# Shaping a minibinder for a Streptomyces regulator

The target is a Streptomyces transcriptional regulator of the AfsR/SARP family. The site combines a strand and loop near its N-terminus, a neighboring helix and its C-terminal tail.

Target sequence: MRFGVLGPLAVWTADGEPVPIPGAKVRALLAHLLVEPGRAVSVGRLVDELWGAALPDDPGNTLQGKVSQLRRALERAEPGGRELVVSGAGASGYLLRTGPGAVDAGRF

Starting binder, 80 residues: SRLEEILKRYFSPEEVEEIMKAYKEGKPLDPDTANKLLEKFRKKLIEKGEYASVQDALLIAKAMFGEEEGKKIFIKIITQ

In silico complex, binder last:
């Protein structure tokens, strides 16, 4: 899975096929994980960044739903795509696994 | 450095020096200059038919705007 920008965030499979990420909250979730590569972003921080003052009734559960949507979108694109979104130890948050060999494409 | 290598692909030597100075001194460019340079970068990518990696684009944003503001600007741009 490759992540790049030409303005809006774009996602491609390893083979160069576009990966749609439906939903503004799901795209924002991905963006916040991408700016902290390999580092877990806490549930509290993600909730605050995604909803701010307009918190849902059960923010942790709502966030889990958005993480599930992101995982499904990545898995639809490529087998194993859901595994790029990793739960941190002790449910401390989520991170995006980019790995040493995962290079966002600068050219296509 | 990675930043300098990326900048040389898209900017004039004078622009590269300006951005590198801001980065090394930890003093971000003034907002109008930073916005113009960031827009030039985006136009060059489109012109060349290239996408920047998230890490390269984020590094450039941080160099121009500073660490925390660069993250905020980057997220704002890519989620529009």
């Amino acid at each position: 899975m490759r992540f790049g920008v030409l303005g809006p965030l774009a996602v491609w499979t390893a083979d160069g096929e576009p990966v749609p990420i439906p939903g503004a909250k799901v795209r924002a979730l991905l963006a916040h994980l991408l700016v902290e590569p390999g580092r877990a972003v806490s549930v509290g921080r993600l909730v605050d960044e995604l909803w701010g003052a307009a918190l849902p009734d059960d923010p942790g559960n709502t966030l889990q739903g958005k993480v599930s949507q992101l995982r499904r979108a990545l898995e639809r694109a490529e087998p194993g795509g859901r595994e790029l979104v990793v739960s941190g130890a002790g449910a401390s948050g989520y991170l995006l696994r980019t790995g040493p060999g995962a290079v966002d494409a600068g050219r296509f | 450095s990675r930043l300098e290598e990326i900048l040389k692909r898209y900017f004039s030597p004078e622009e590269v020096e300006e951005i590198m100075k801001a980065y090394k001194e930890g003093k971000p460019l003034d907002p109008d200059t930073a916005n113009k340079l960031l827009e030039k970068f985006r136009k060059k990518l489109i012109e060349k038919g290239e996408y920047a990696s998230v890490q390269d684009a984020l590094l450039i944003a941080k160099a121009m705007f500073g660490e925390e503001e660069g993250k905020k600007i980057f997220i704002k741009i890519i989620t529009q």

All structures and binding effects here are computed predictions, not measurements. Each mutant is built from and compared with the current lead, initially the starting binder. Residues belong to the binder unless marked as the target's.

## 1. R9Q and I78E

Do R9Q and I78E make a weaker binder?

Result: Yes, predicted binding weakens. In helix 5, I78 rests against target L9 and A31 and shares a backbone hydrogen bond with that leucine; R9 has no steady contact. The mutant cannot be placed reliably, perhaps because glutamate brings charge into a nonpolar patch.

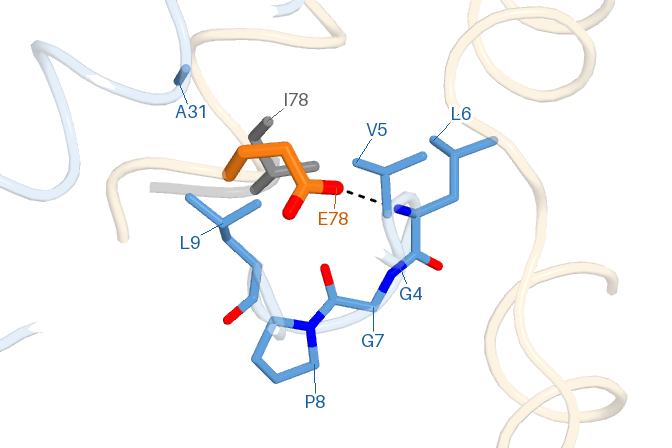
I78E near target L9 and A31, with the old side chain gray, the new one orange and target residues blue. The close-ups each come from a single predicted structure, whose polar contacts are dashed; only those that persist from model to model count as bonds in the text.

## 2. R42F and I75V

How would R42F and I75V alter engagement?

Result: They strengthen predicted engagement. In helix 3, R42 has no steady contact, whereas phenylalanine reaches target V5 and G7, plausibly covering nonpolar surface. V75 preserves isoleucine's contacts with target A31, H32 and V35, and V54 gains a backbone hydrogen bond to target F3. This becomes the current lead.

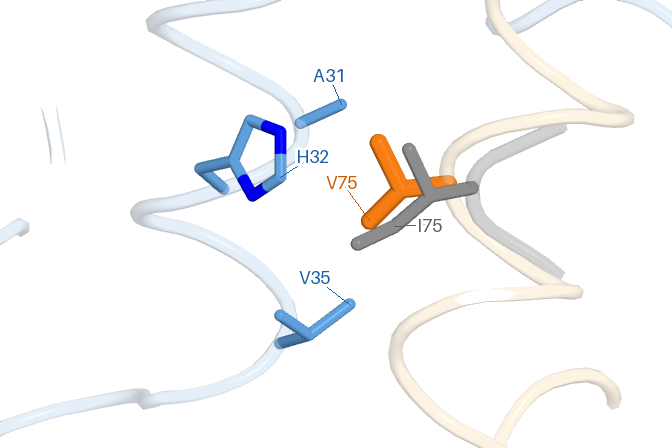
I75V beside target A31, H32 and V35.

## 3. A52H and E68N

Are A52H and E68N harmful or helpful?

Result: Harmful, in the prediction. Loop residue 52 keeps its backbone hydrogen bond to target V5, and residue 68 loses only a faint contact with target R45. However, I46 leaves target L6 and Y51 leaves target A10, suggesting disturbed packing around the loop.

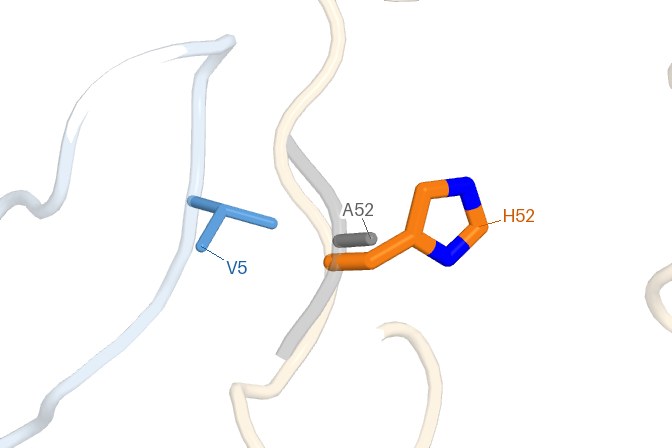
A52H beside target V5.

## 4. A52I, F74L and I78M

What do A52I, F74L and I78M do to affinity?

Result: They raise predicted affinity. Residues 52 and 78 keep their contacts, while L74 retains target V35 but gives up target V5. V54 now meets target V5 and I77 meets target G7. The nonpolar side chains may fit together better, though no single change can be credited. This becomes the current lead.

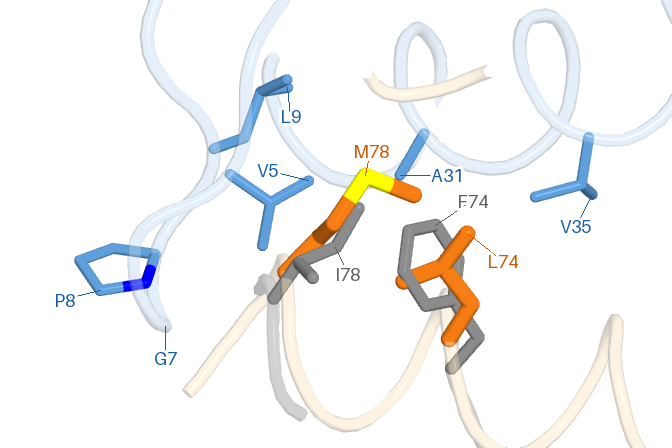
I78M and F74L near target V5, L9, A31 and V35.

## 5. F42G, M78L and T79S

Do F42G, M78L and T79S weaken binding?

Result: Yes, predicted binding is far weaker. Residues 42, 54 and 78 all lose target V5, while S79 keeps threonine's contact with target A28. Uncovering the valine probably costs hydrophobic burial, and glycine may also loosen helix 3.

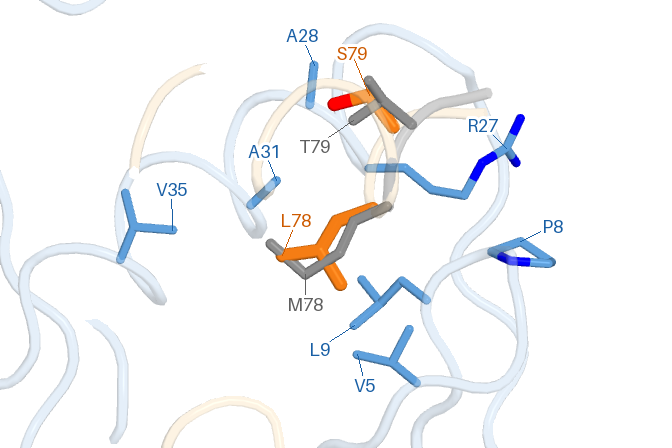
M78L and T79S near target V5, L9, A28 and A31.

## 6. Q55M and L58I

How would Q55M and L58I affect engagement?

Result: They weaken predicted engagement. In helix 4, Q55 hydrogen-bonds to the backbone of target L34 and touches target P37 and A105. Methionine lacks the amide for that bond and keeps only the proline contact. Residue 58 stays against target V35, but V54 loses target V5.

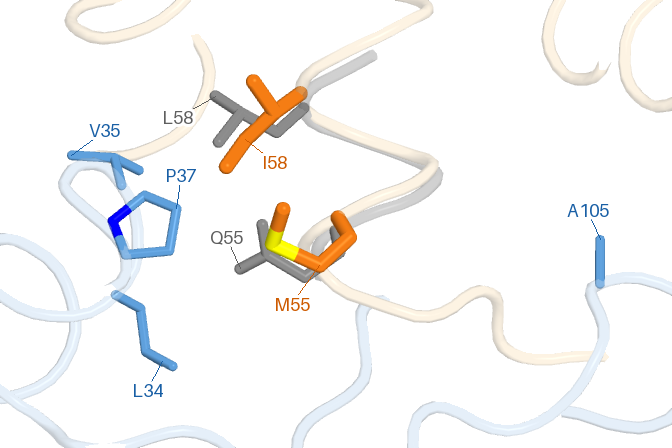
Q55M and L58I near target L34, V35, P37 and A105.

## 7. R2Q, I52W and L74F

Do R2Q, I52W and L74F harm or help the complex?

Result: They are predicted to harm it greatly. Beforehand, R2 grazes target G106, I52 bonds to the backbone of target V5, and L74 touches target V35. No dependable binding arrangement emerges afterward. The larger rings may crowd the interface, but their effects cannot be separated.

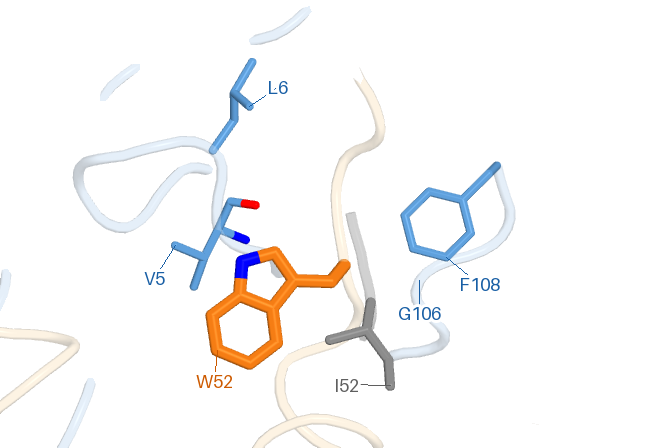
I52W near target V5, L6, G106 and F108.

## 8. R2N, E50L and V75Y

What happens to affinity with R2N, E50L and V75Y?

Result: Predicted affinity falls. Y75 gains target A28 and a hydrogen bond to target H32 but loses target V35, while V54 loses target V5. Residues 2 and 50 shed only marginal contacts. The new bond may not repay the lost nonpolar contacts.

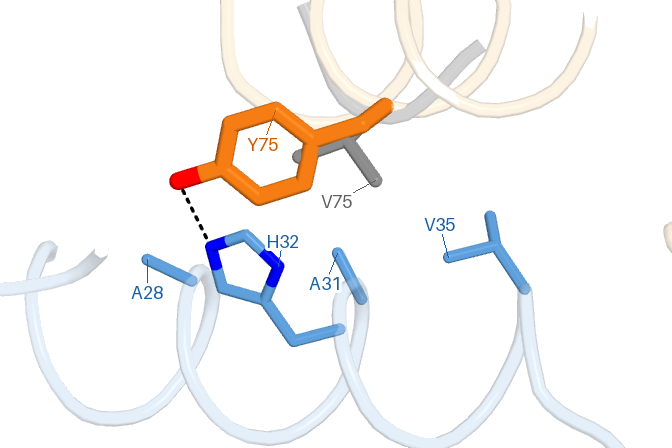
V75Y beside target A28, A31, H32 and V35.

## 9. E50D, E67Q and E68H

Is the binder weaker with E50D, E67Q and E68H?

Result: Yes, far weaker in the prediction. Residues 67 and 68 lose their approaches to target R39 and E36, respectively, removing a like-charge pairing at the latter. The binder shifts, and loop residue 50 drifts toward target A105 and G106. F42 and Y51 lose target V5 and I46 loses target L6, which probably outweighs any relief from repulsion.

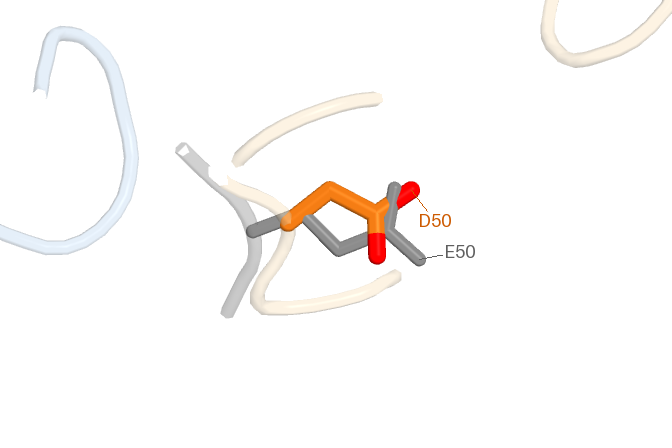
E50D with the old binder overlaid on the new pose and no target residue close enough to draw.

## 10. L45I, A57R and K71N

How does engagement respond to L45I, A57R and K71N?

Result: Predicted engagement weakens sharply. L45 and A57 lie at the edge of target V5, and K71 forms a salt bridge with target E36. The mutant's position is unresolved. Asparagine cannot keep that bridge, and arginine may be too bulky and charged beside the valine.

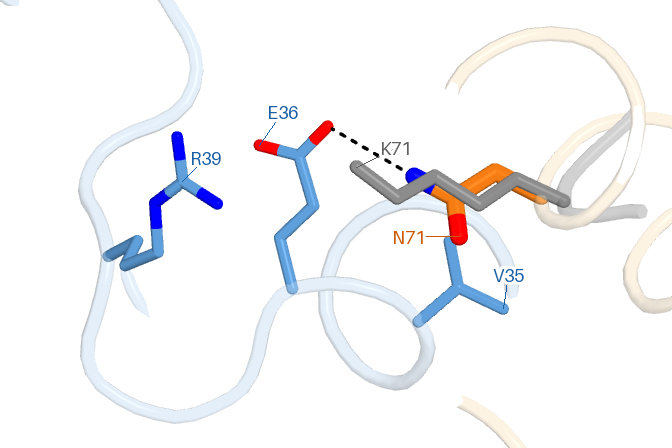
K71N near target V35, E36 and R39.

## 11. L45E and M78F

Are L45E and M78F harmful or helpful?

Result: Predicted to be harmful. E45 settles against target L6. F78 keeps methionine's nonpolar partners but loses the backbone bond to target L9, while I77 leaves target G7 and V54 leaves target V5. A rigid ring may disturb backbone alignment.

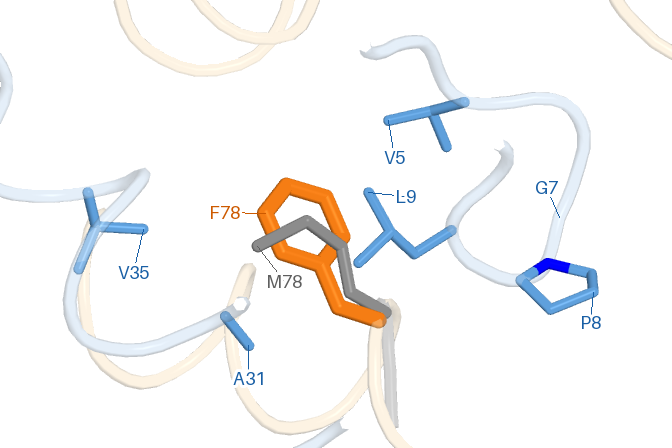
M78F near target V5, L9 and A31.

## 12. Y51W and Q55A

What do Y51W and Q55A do to affinity?

Result: Predicted affinity holds about steady, and the current lead stays. Like tyrosine, W51 touches target L6 and W12, but it trades target V5 and A10 for target G4, A105 and G106. A55 loses all glutamine's contacts. Either the changes offset each other or neither matters much.

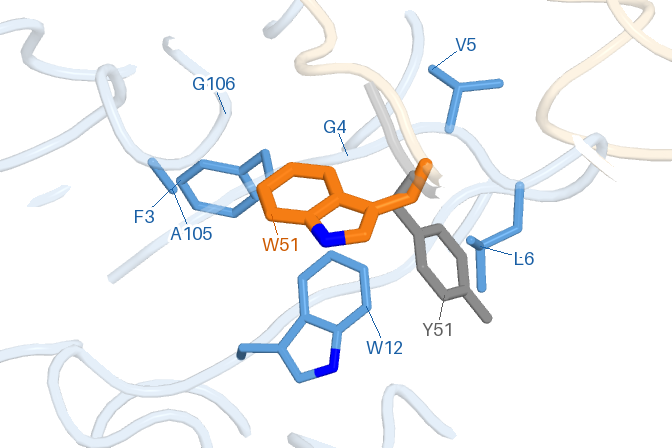
Y51W near target G4, L6, W12, A105 and G106.

## 13. A57N and I77E

Do A57N and I77E make a weaker binder?

Result: Yes, predicted binding weakens. N57 presses closer to target V5 as F42 and V54 lose it, and E77 only skims target G7, where isoleucine sits snugly. Polar groups seem poor substitutes on this nonpolar surface.

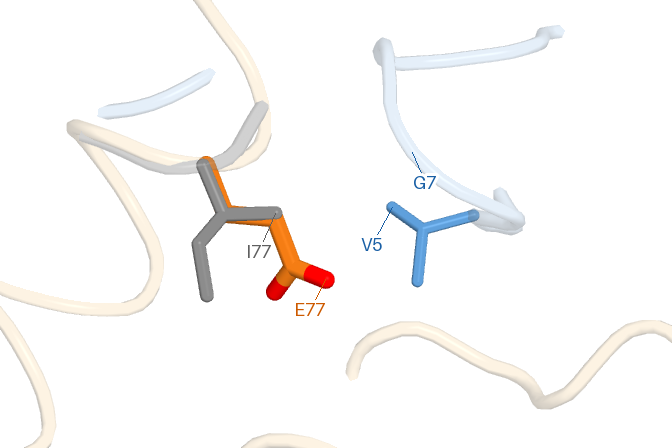
I77E near target V5 and G7.

## 14. I77L and M78L

How would I77L and M78L alter engagement?

Result: They weaken predicted engagement. L77 only brushes target G7. L78 keeps its backbone bond but again loses target V5, as does Y51. Side-chain shape appears to matter even when hydrophobicity is preserved.

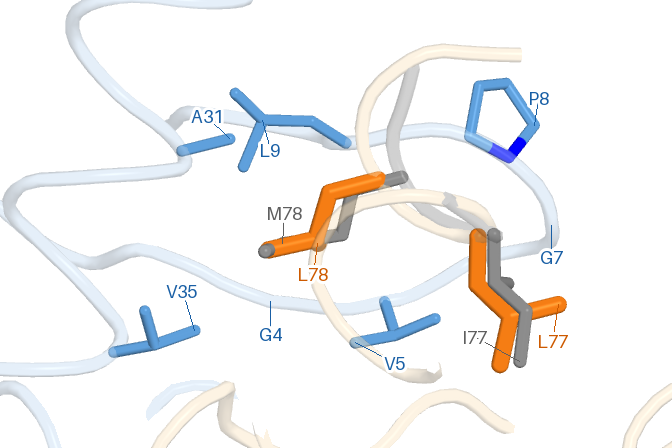
M78L and I77L near target V5, G7, L9 and A31.

## 15. V54R and M78H

Do V54R and M78H harm or help?

Result: The predicted harm is large. V54 nestles among target F3, G4, V5 and L34, and M78 covers target V5, L9 and A31. With both replaced, no credible placement is found. Burying charged or polar groups here is probably costly.

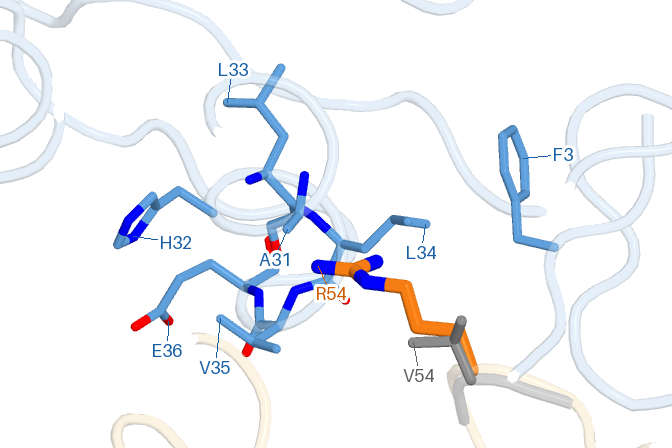
V54R near target F3, L34 and V35, with the mutant overlaid on the earlier pose.

## 16. R2K and L74F

What do R2K and L74F do to affinity?

Result: They greatly lower predicted affinity, leaving the binder's position uncertain. R2 has only a glancing contact with target G106, so suspicion falls on residue 74, beside target V35. Earlier leads accommodate F74, however, so any crowding probably depends on later changes such as I78M.

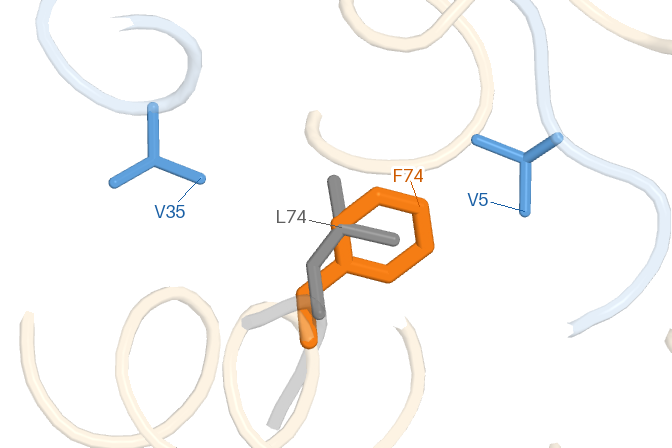
L74F near target V5 and V35.

## 17. S53A and K71Y

Is the binder weaker with S53A and K71Y?

Result: No, predicted binding is stronger. Y71 gives up the salt bridge to target E36 and a like-charge approach to target R39, retains target V35, and leans on and hydrogen-bonds to target H32. A53 sits more loosely than serine against the target's tail.

The binder shifts, adding a G49 backbone bond to target F108, an E50 salt bridge to target R107 and a Y51 hydrogen bond to target R2. These gains may explain the outcome. This becomes the current lead.

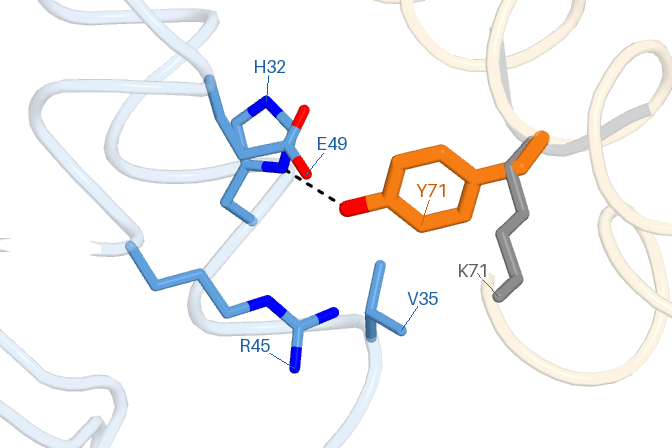
K71Y near target H32, V35, R45 and E49, with the old binder overlaid on the new pose.

## The final design

Mutant 17 is best overall, with far better predicted binding than the start and a confidently modelled interface. It carries R42F, A52I, S53A, K71Y, F74L, I75V and I78M.

Final sequence: SRLEEILKRYFSPEEVEEIMKAYKEGKPLDPDTANKLLEKFFKKLIEKGEYIAVQDALLIAKAMFGEEEGYKILVKIMTQ

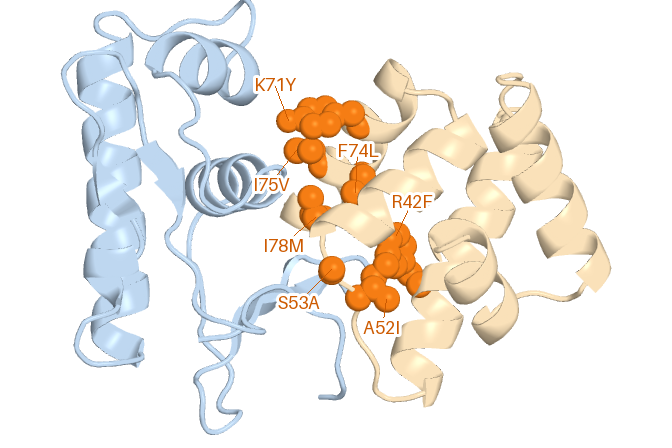
The final complex, with the target pale blue, the binder pale orange and side chains differing from the start as orange spheres.

## What this target wants

The predictions favor nonpolar cover around target V5, G7 and L9: aromatic F42, compact V54 and A57, branched I77 and flexible M78. They also favor backbone hydrogen bonds from residues 52 and 78 to target V5 and L9.

Along the target's helix, they favor Y71 and V75 against its H32, with leucine at 74. At the target's tail, they favor an aromatic residue at 51, with E50 pairing with target R107.

Mutants that put polar or charged groups at 54, 57, 77 or 78, shrink 42, or restore phenylalanine at 74 all fare worse in the predictions. Those are the changes to avoid, though none is tested alone.